Engineer: The target is a CAP domain-containing protein from Solirubrobacter. What is its site like?

Analyst: It offers strands for backbone pairing, flanked by loops and helices. The structures and binding outcomes discussed here are computed predictions, not measurements.

Engineer: The target sequence is: MTSALLLSLALVDPTVAAVNAERARHRLAPFVQHEVLERSSERFAQRLVRTGRFAHDTRIRVPAGRFTRLGEALAQGEGLSPAAAVRAWMDSPPHRKLLLSTRFTQAGAGAAGSTVRVLHLASAA

The starting minibinder, our first template, is: MAAKNPNSPFPLFGMEIDLEEARKKLKKGETPYVDSAEGERYRILINEETGELTLIEVKPGEEAAA

Structure prediction before any mutation:
């Protein structure tokens, strides 16, 4: 067990870690966690719980030259664990396409109220 | 998917936005759109001064008249 593995576990959001575990089973590189995506996904998860409104009214900062592509995957359910969210996304072809995409390199995730998980994906410029 | 119910069907939304294409359309004075995995259409707005991207749902029958 290397120090890099221990450090990765301490810094990686549980949902991103679960997504990356699924990507590893498909021989894909892990998404790299990004602070902008972490903040945007957390804010949106909190908004979804606060409003009870299921809609893609996302707001995210995309400075010119930072990202070339964005992706968003949402999951909602009682006691929704990271693993359960990944299973649900993988059972849905358009969401599976996002999770297994080679067009994204970075991710962030947010969770709120034990009921909502948000995954934000991006590609670096 | 967990439980089915008319007011909270799940809840797996997915979308992918090509930011370069969206910005290219905005420079031409065109409106970029994205469709979610559930078939909802959103207008993409980017404030170039702040870099803030927002999505605005386009209701059925509300597509541009002009």
């Amino acid at each position: 067990m290397t120090s890099a593995l221990l450090l990765s576990l301490a810094l990686v959001d549980p949902t991103v870690a679960a997504v990356n575990a699924e990507r590893a089973r498909h021989r894909l590189a892990p998404f790299v966690q990004h602070e902008v995506l972490e903040r945007s996904s957390e804010r949106f998860a909190q908004r979804l719980v606060r409003t009870g409104r299921f809609a893609h009214d996302t707001r995210i900062r995309v400075p010119a030259g930072r990202f070339t592509r964005l992706g968003e995957a949402l999951a909602q359910g009682e006691g929704l664990s990271p693993a359960a969210a990944v299973r649900a996304w993988m059972d849905s072809p358009p969401h599976r396409k996002l999770l297994l995409s080679t067009r994204f390199t970075q991710a962030g995730a947010g969770a709120a109220g034990s009921t909502v998980r948000v995954l934000h994906l991006a590609s670096a410029a | 998917m967990a439980a089915k119910n008319p007011n909270s069907p799940f809840p797996l939304f997915g979308m992918e936005i090509d930011l370069e294409e969206a910005r290219k359309k905005l420079k031409k004075g065109e409106t970029p759109y994205v469709d979610s995995a559930e078939g909802e259409r959103y207008r993409i707005l980017i404030n170039e001064e702040t870099g803030e991207l927002t999505l605005i749902e386009v209701k059925p029958g509300e597509e541009a008249a002009a």

How do they meet?

Analyst: The binder's first strand pairs with target L70, E72 and L74, and its fourth with target I60 and V62.

Engineer: What does the substitution M15E do in the binder's first strand?

Analyst: Computed binding goes down. Glutamate keeps the backbone hydrogen bond to target E72 but loses methionine's packing against target H56. It also puts a negative charge near E72, so repulsion probably contributes.

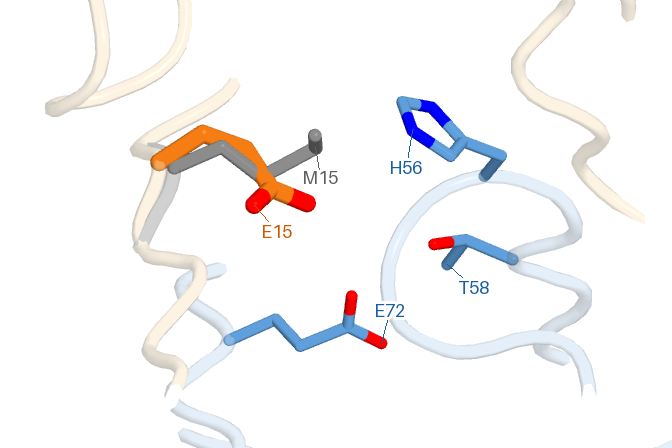
M15E, with the old side chain in gray, the new in orange, and target H56, T58 and E72 in blue. The close-ups each come from a single predicted structure, whose polar contacts are dashed; the text follows the consensus of the predictions, so the two can differ.

Engineer: And F13M, on the same strand?

Analyst: Computed binding goes up, and this mutant becomes the template. Methionine retains the contacts with target F54, H56, L74 and H95 and adds A55. A flexible hydrophobic chain may fit here better than a rigid ring.

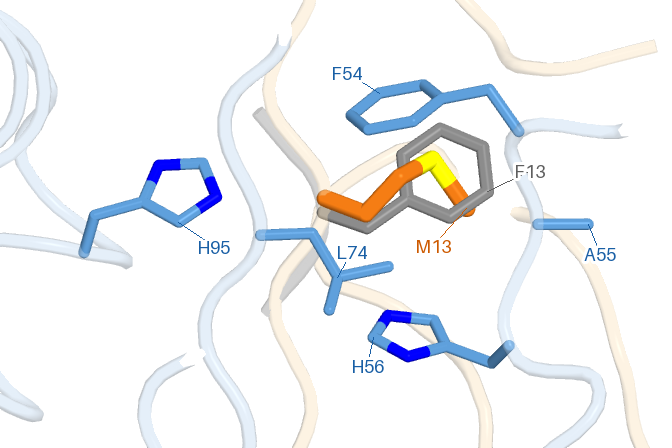
F13M beside target F54, A55, H56 and L74.

Engineer: What about F10Q and A37N in loops, with G14N and M15L in the first strand?

Analyst: They bring computed binding down. Binder N14 gains contacts with target A73, H95 and L98, and N37 stays against target P94. However, Q10 gives up the ring's packing on target Q76, G77, L80 and A84, while L15 stops packing against target H56 and E72. Lost packing is a plausible cause, though no substitution is isolated.

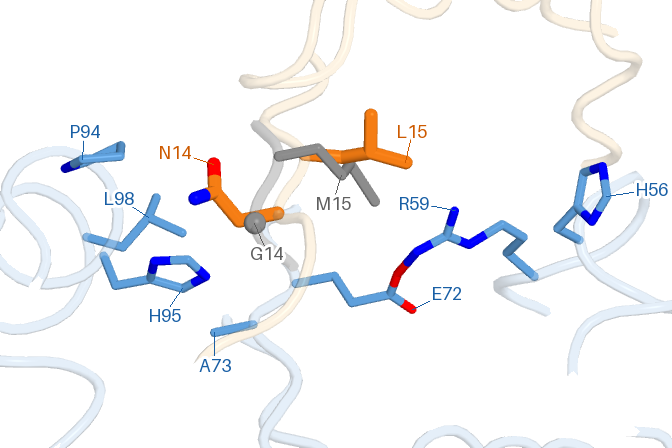
G14N and M15L with target H56, E72, A73, H95 and L98.

Engineer: How about N7L in the opening loop, with E52Y and L53S in the fourth strand?

Analyst: Computed binding goes down sharply. Binder position 7 remains off the target, and Y52 rests against target R61. S53 loses leucine's packing on target I60 and V62 and its backbone bond to I60, suggesting that this strand's pairing loosens.

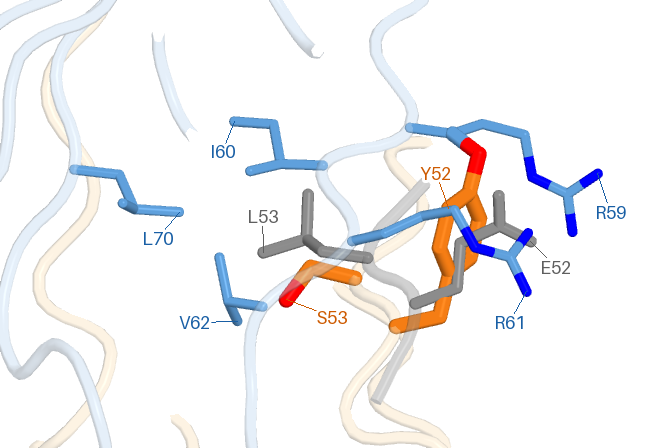
L53S and E52Y near target I60, R61 and V62.

Engineer: Suppose we combine F10L and M15F with E20D in the first helix and Y42L in the third strand?

Analyst: Computed binding holds about level, so the template stays. Binder F15 adds target T58 and G71, while L10 trades the ring's contacts for target A88. D20 still meets target T68, and L42 loses tyrosine's hydrogen bond to target H56. Gains and losses may cancel.

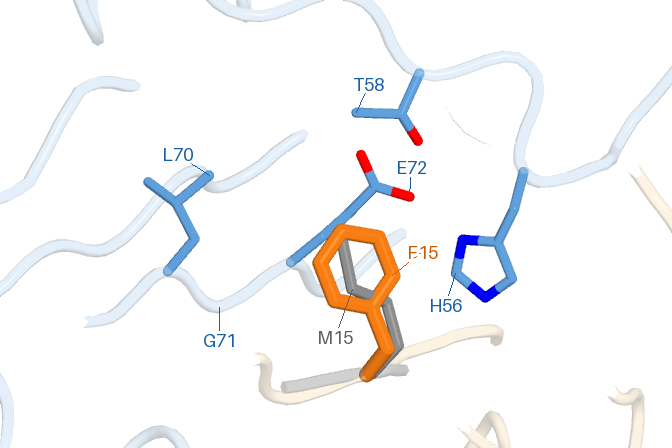
M15F with target H56, T58, G71 and E72.

Engineer: What happens with S8V, F10M, M13S and E16V, along the opening loop and first strand?

Analyst: Computed binding drops. Binder S13 loses the packing against target F54, A55, H56 and L74, and M10 lacks the ring's packing around target L80. Uncharged V16 cannot keep the salt bridges to target R69 and R103. Any of these could matter.

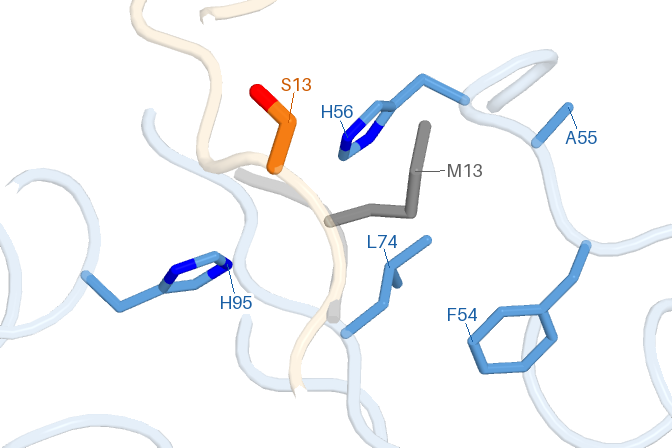
M13S beside target F54, A55, H56 and L74.

Engineer: And A3Y near the N-terminus, with E52I and L53I?

Analyst: This mutant raises computed binding, and all three substitutions enter the template. Binder Y3 reaches target P94 and H95, where alanine has no stable contact. I52 lies against target R59 and R61, which glutamate only grazes. I53 loses leucine's packing but keeps the backbone bond to target I60. Isoleucine's preference for strands may help, although the contributions cannot be separated.

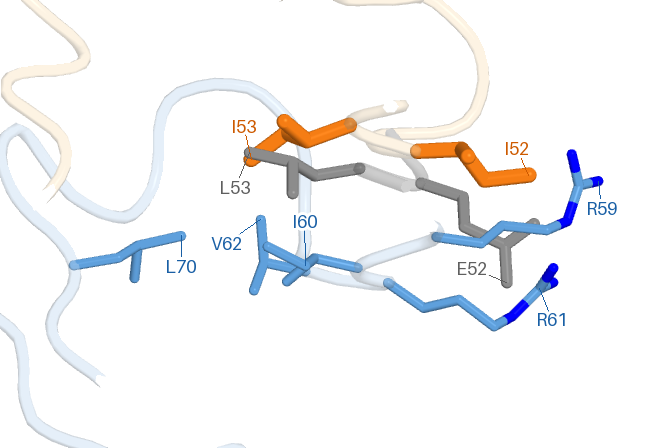
L53I and E52I near target R59, I60 and R61.

Engineer: What of F10Y and P11E, with S36T in the second strand and E48D in a loop?

Analyst: Computed binding goes up, and all four are carried forward. Binder Y10 keeps a ring against target G77, L80 and A84, adds A88, and hydrogen bonds to the backbone of target E78 and G79. E11 adds a side-chain hydrogen bond to target Q76, T36 settles against target H56, and position 48 still only brushes target A64. The new polar contacts plausibly contribute.

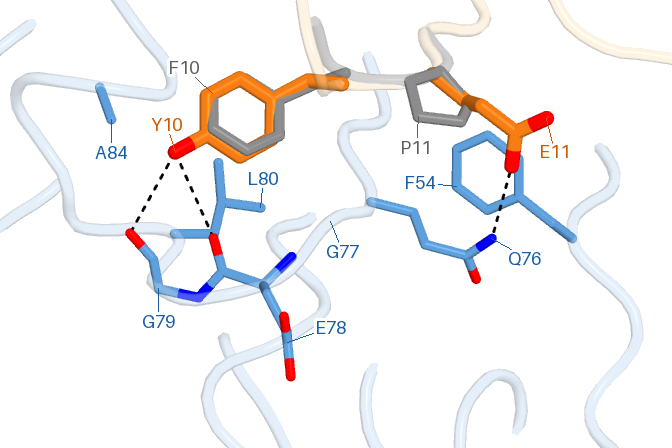
F10Y and P11E with target Q76, E78, G79 and L80.

Engineer: What does E20A do alone?

Analyst: Computed binding is essentially unchanged, and the template keeps E20. Both residues bond to target T68 through the backbone, which probably makes the side chain dispensable.

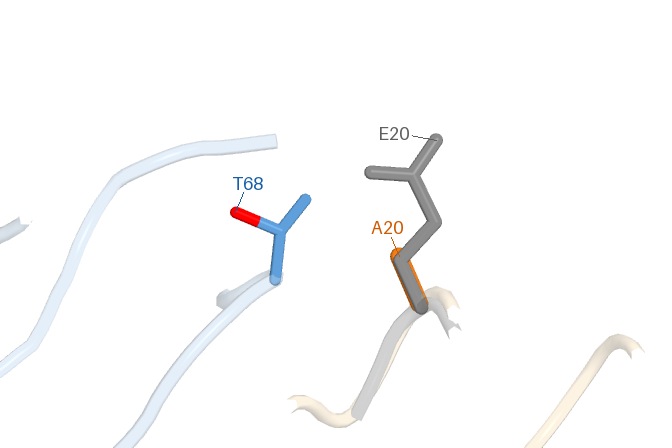
E20A beside target T68.

Engineer: How about N5K in the opening loop, with E11L, G14F and I17Y in the first strand?

Analyst: Computed binding falls steeply. Binder F14 gains packing on target P94 and H95, and Y17 on target L70, while position 5 stays peripheral. But L11 loses the side-chain bond to target Q76, Y10 loses its bonds to target E78 and G79, and Y3 leaves target H95. Added bulk may disturb the strand's seating.

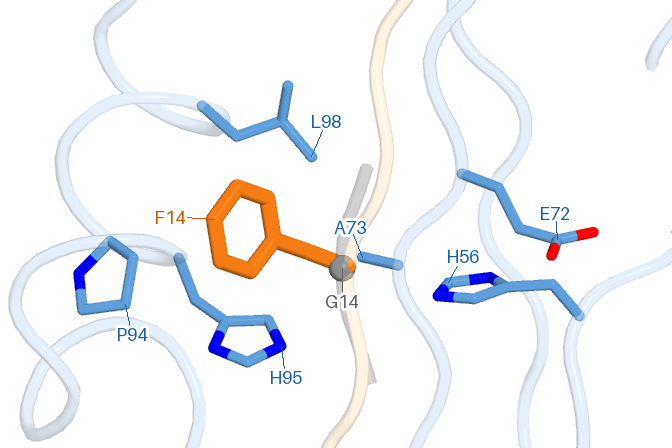
G14F near target H56, P94 and H95.

Engineer: And M1N at the N-terminus, together with E20A and A37V?

Analyst: They leave computed binding about the same, and none is kept. Binder position 1 stays free, A20 retains the backbone bond to target T68, and V37 touches target P94 as alanine does.

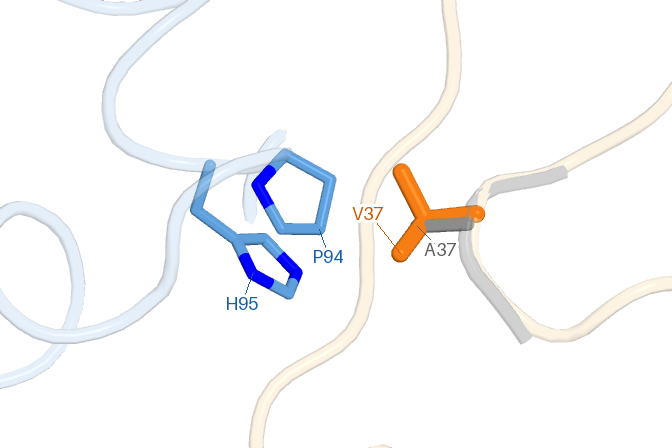
A37V with target P94 and H95.

Engineer: What comes of M13Y, I17E, D48I and I52V?

Analyst: Computed binding goes down by a large margin. Binder Y13 loses target A55, I48 loses a faint touch on target A64, and G51 loses its backbone bond to target V62. E17 and V52 keep their positions' contacts. Polar groups at 13 and 17 may be costly near target L74 and L70, but the contacts do not clearly explain so large a fall.

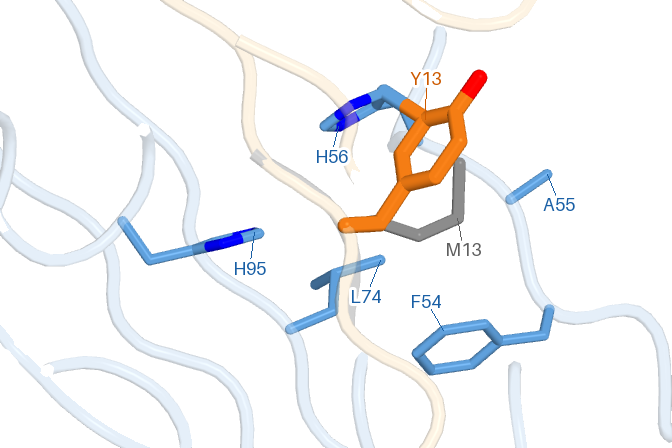
M13Y beside target F54, A55, H56 and L74.

Engineer: What about L19F in the first helix, with A2G, E38D and D48S in loops?

Analyst: Computed binding is lower. Binder F19 exchanges target F67 for R69, G2 loses target F54, and S48 drifts from target A64. The shorter D38 loses the hydrogen bond to target H56. Several small losses may add up.

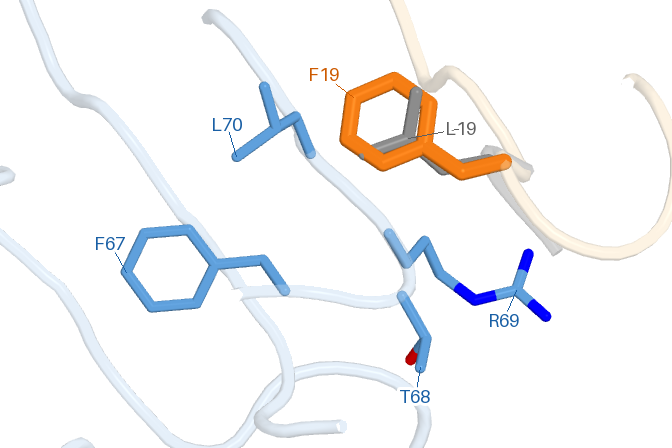
L19F among target F67, T68, R69 and L70.

Engineer: And L19I and E20R, with T54P in the fourth strand?

Analyst: Computed binding goes down. Binder I19 adds target R69 and R20 adds packing on target T68, but R23 loses its hydrogen bond to the backbone of target F67. Binder position 54 hardly meets the target either way, although proline, lacking an amide hydrogen, could distort its strand.

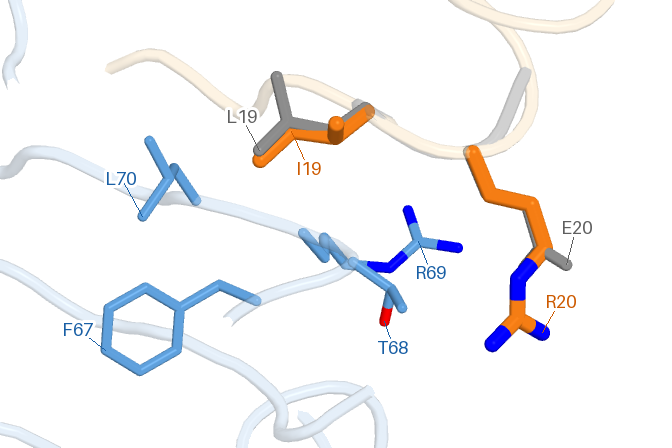
L19I and E20R with target F67, T68 and R69.

Engineer: How do Y3N, P9R and G14A fare, in the opening loop and first strand?

Analyst: Computed binding barely moves, so the template stands. Binder A14 gains packing on target P94 and H95 but loses glycine's backbone bond to H95. N3 gives up target S92 and H95, and R9 makes no lasting contact. A methyl group seems tolerable at 14, at least in this combination.

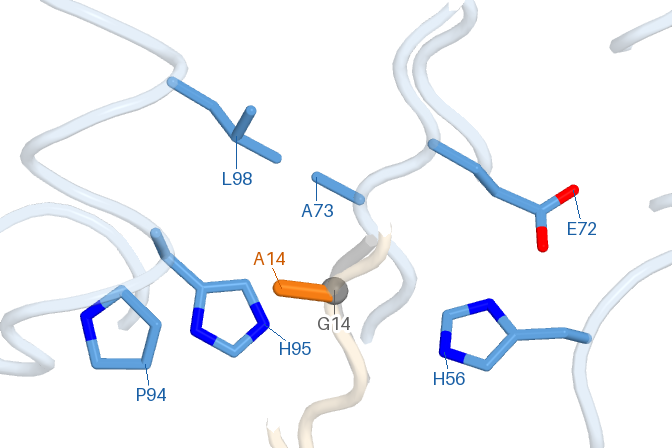
G14A near target H56, P94 and H95.

Engineer: And A37V by itself?

Analyst: There is no real change in computed binding, and A37 stays. Either side chain rests on target P94, so the extra bulk apparently adds nothing.

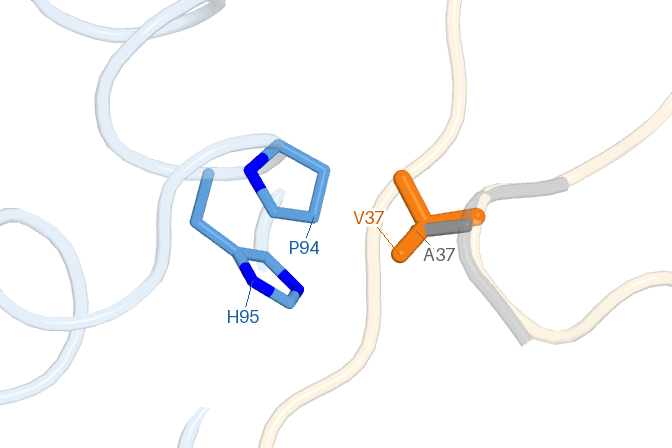
A37V beside target P94 and H95.

Engineer: Which design is best overall?

Analyst: The template carrying A3Y, F10Y, P11E, F13M, S36T, E48D, E52I and L53I. Its computed binding is far above that of the starting design, and its interface is predicted with confidence.

Its sequence is: MAYKNPNSPYELMGMEIDLEEARKKLKKGETPYVDTAEGERYRILINDETGIITLIEVKPGEEAAA

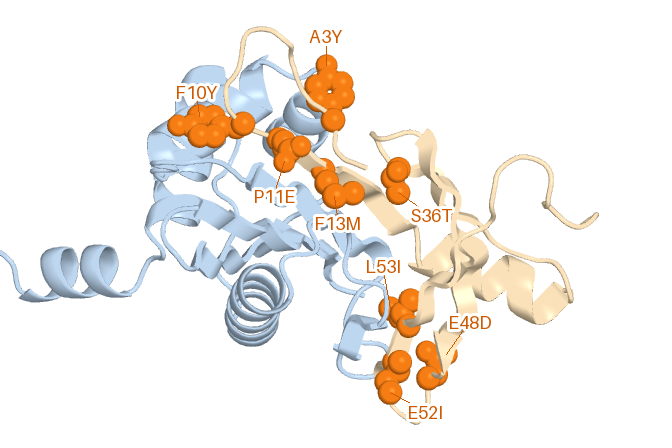
The final complex, with the target in pale blue, the binder in pale orange, and side chains that differ from the start as orange spheres.

Engineer: So what does this target want from a binder?

Analyst: The predictions favor backbone pairing along two stretches: binder positions 11 to 20 against target Q76 back to T68, and binder 51 to 55 against target V62 back to T58.

The clearest side-chain evidence comes from single substitutions. Methionine is favored over phenylalanine at binder 13, beside target F54 and L74, and over glutamate at binder 15, beside target E72. Grouped substitutions suggest, less firmly, tyrosine at 10 for both packing and hydrogen bonding, a hydrogen-bonding side chain at 11, and isoleucines at 52 and 53.

The best model also holds binder L12 against target W89, L19 against target F67 and L70, and acidic E16 and D18 against target R69, with E16 reaching target R103 too. Binder positions 20 and 37 tolerate modest changes.

The predictions argue against a negative charge at binder 15 and, more tentatively, against serine or tyrosine at 13, anything larger than alanine at 14, and serine at 53 or proline at 54. They favor added packing that leaves the strand pairing and surrounding hydrogen bonds in place.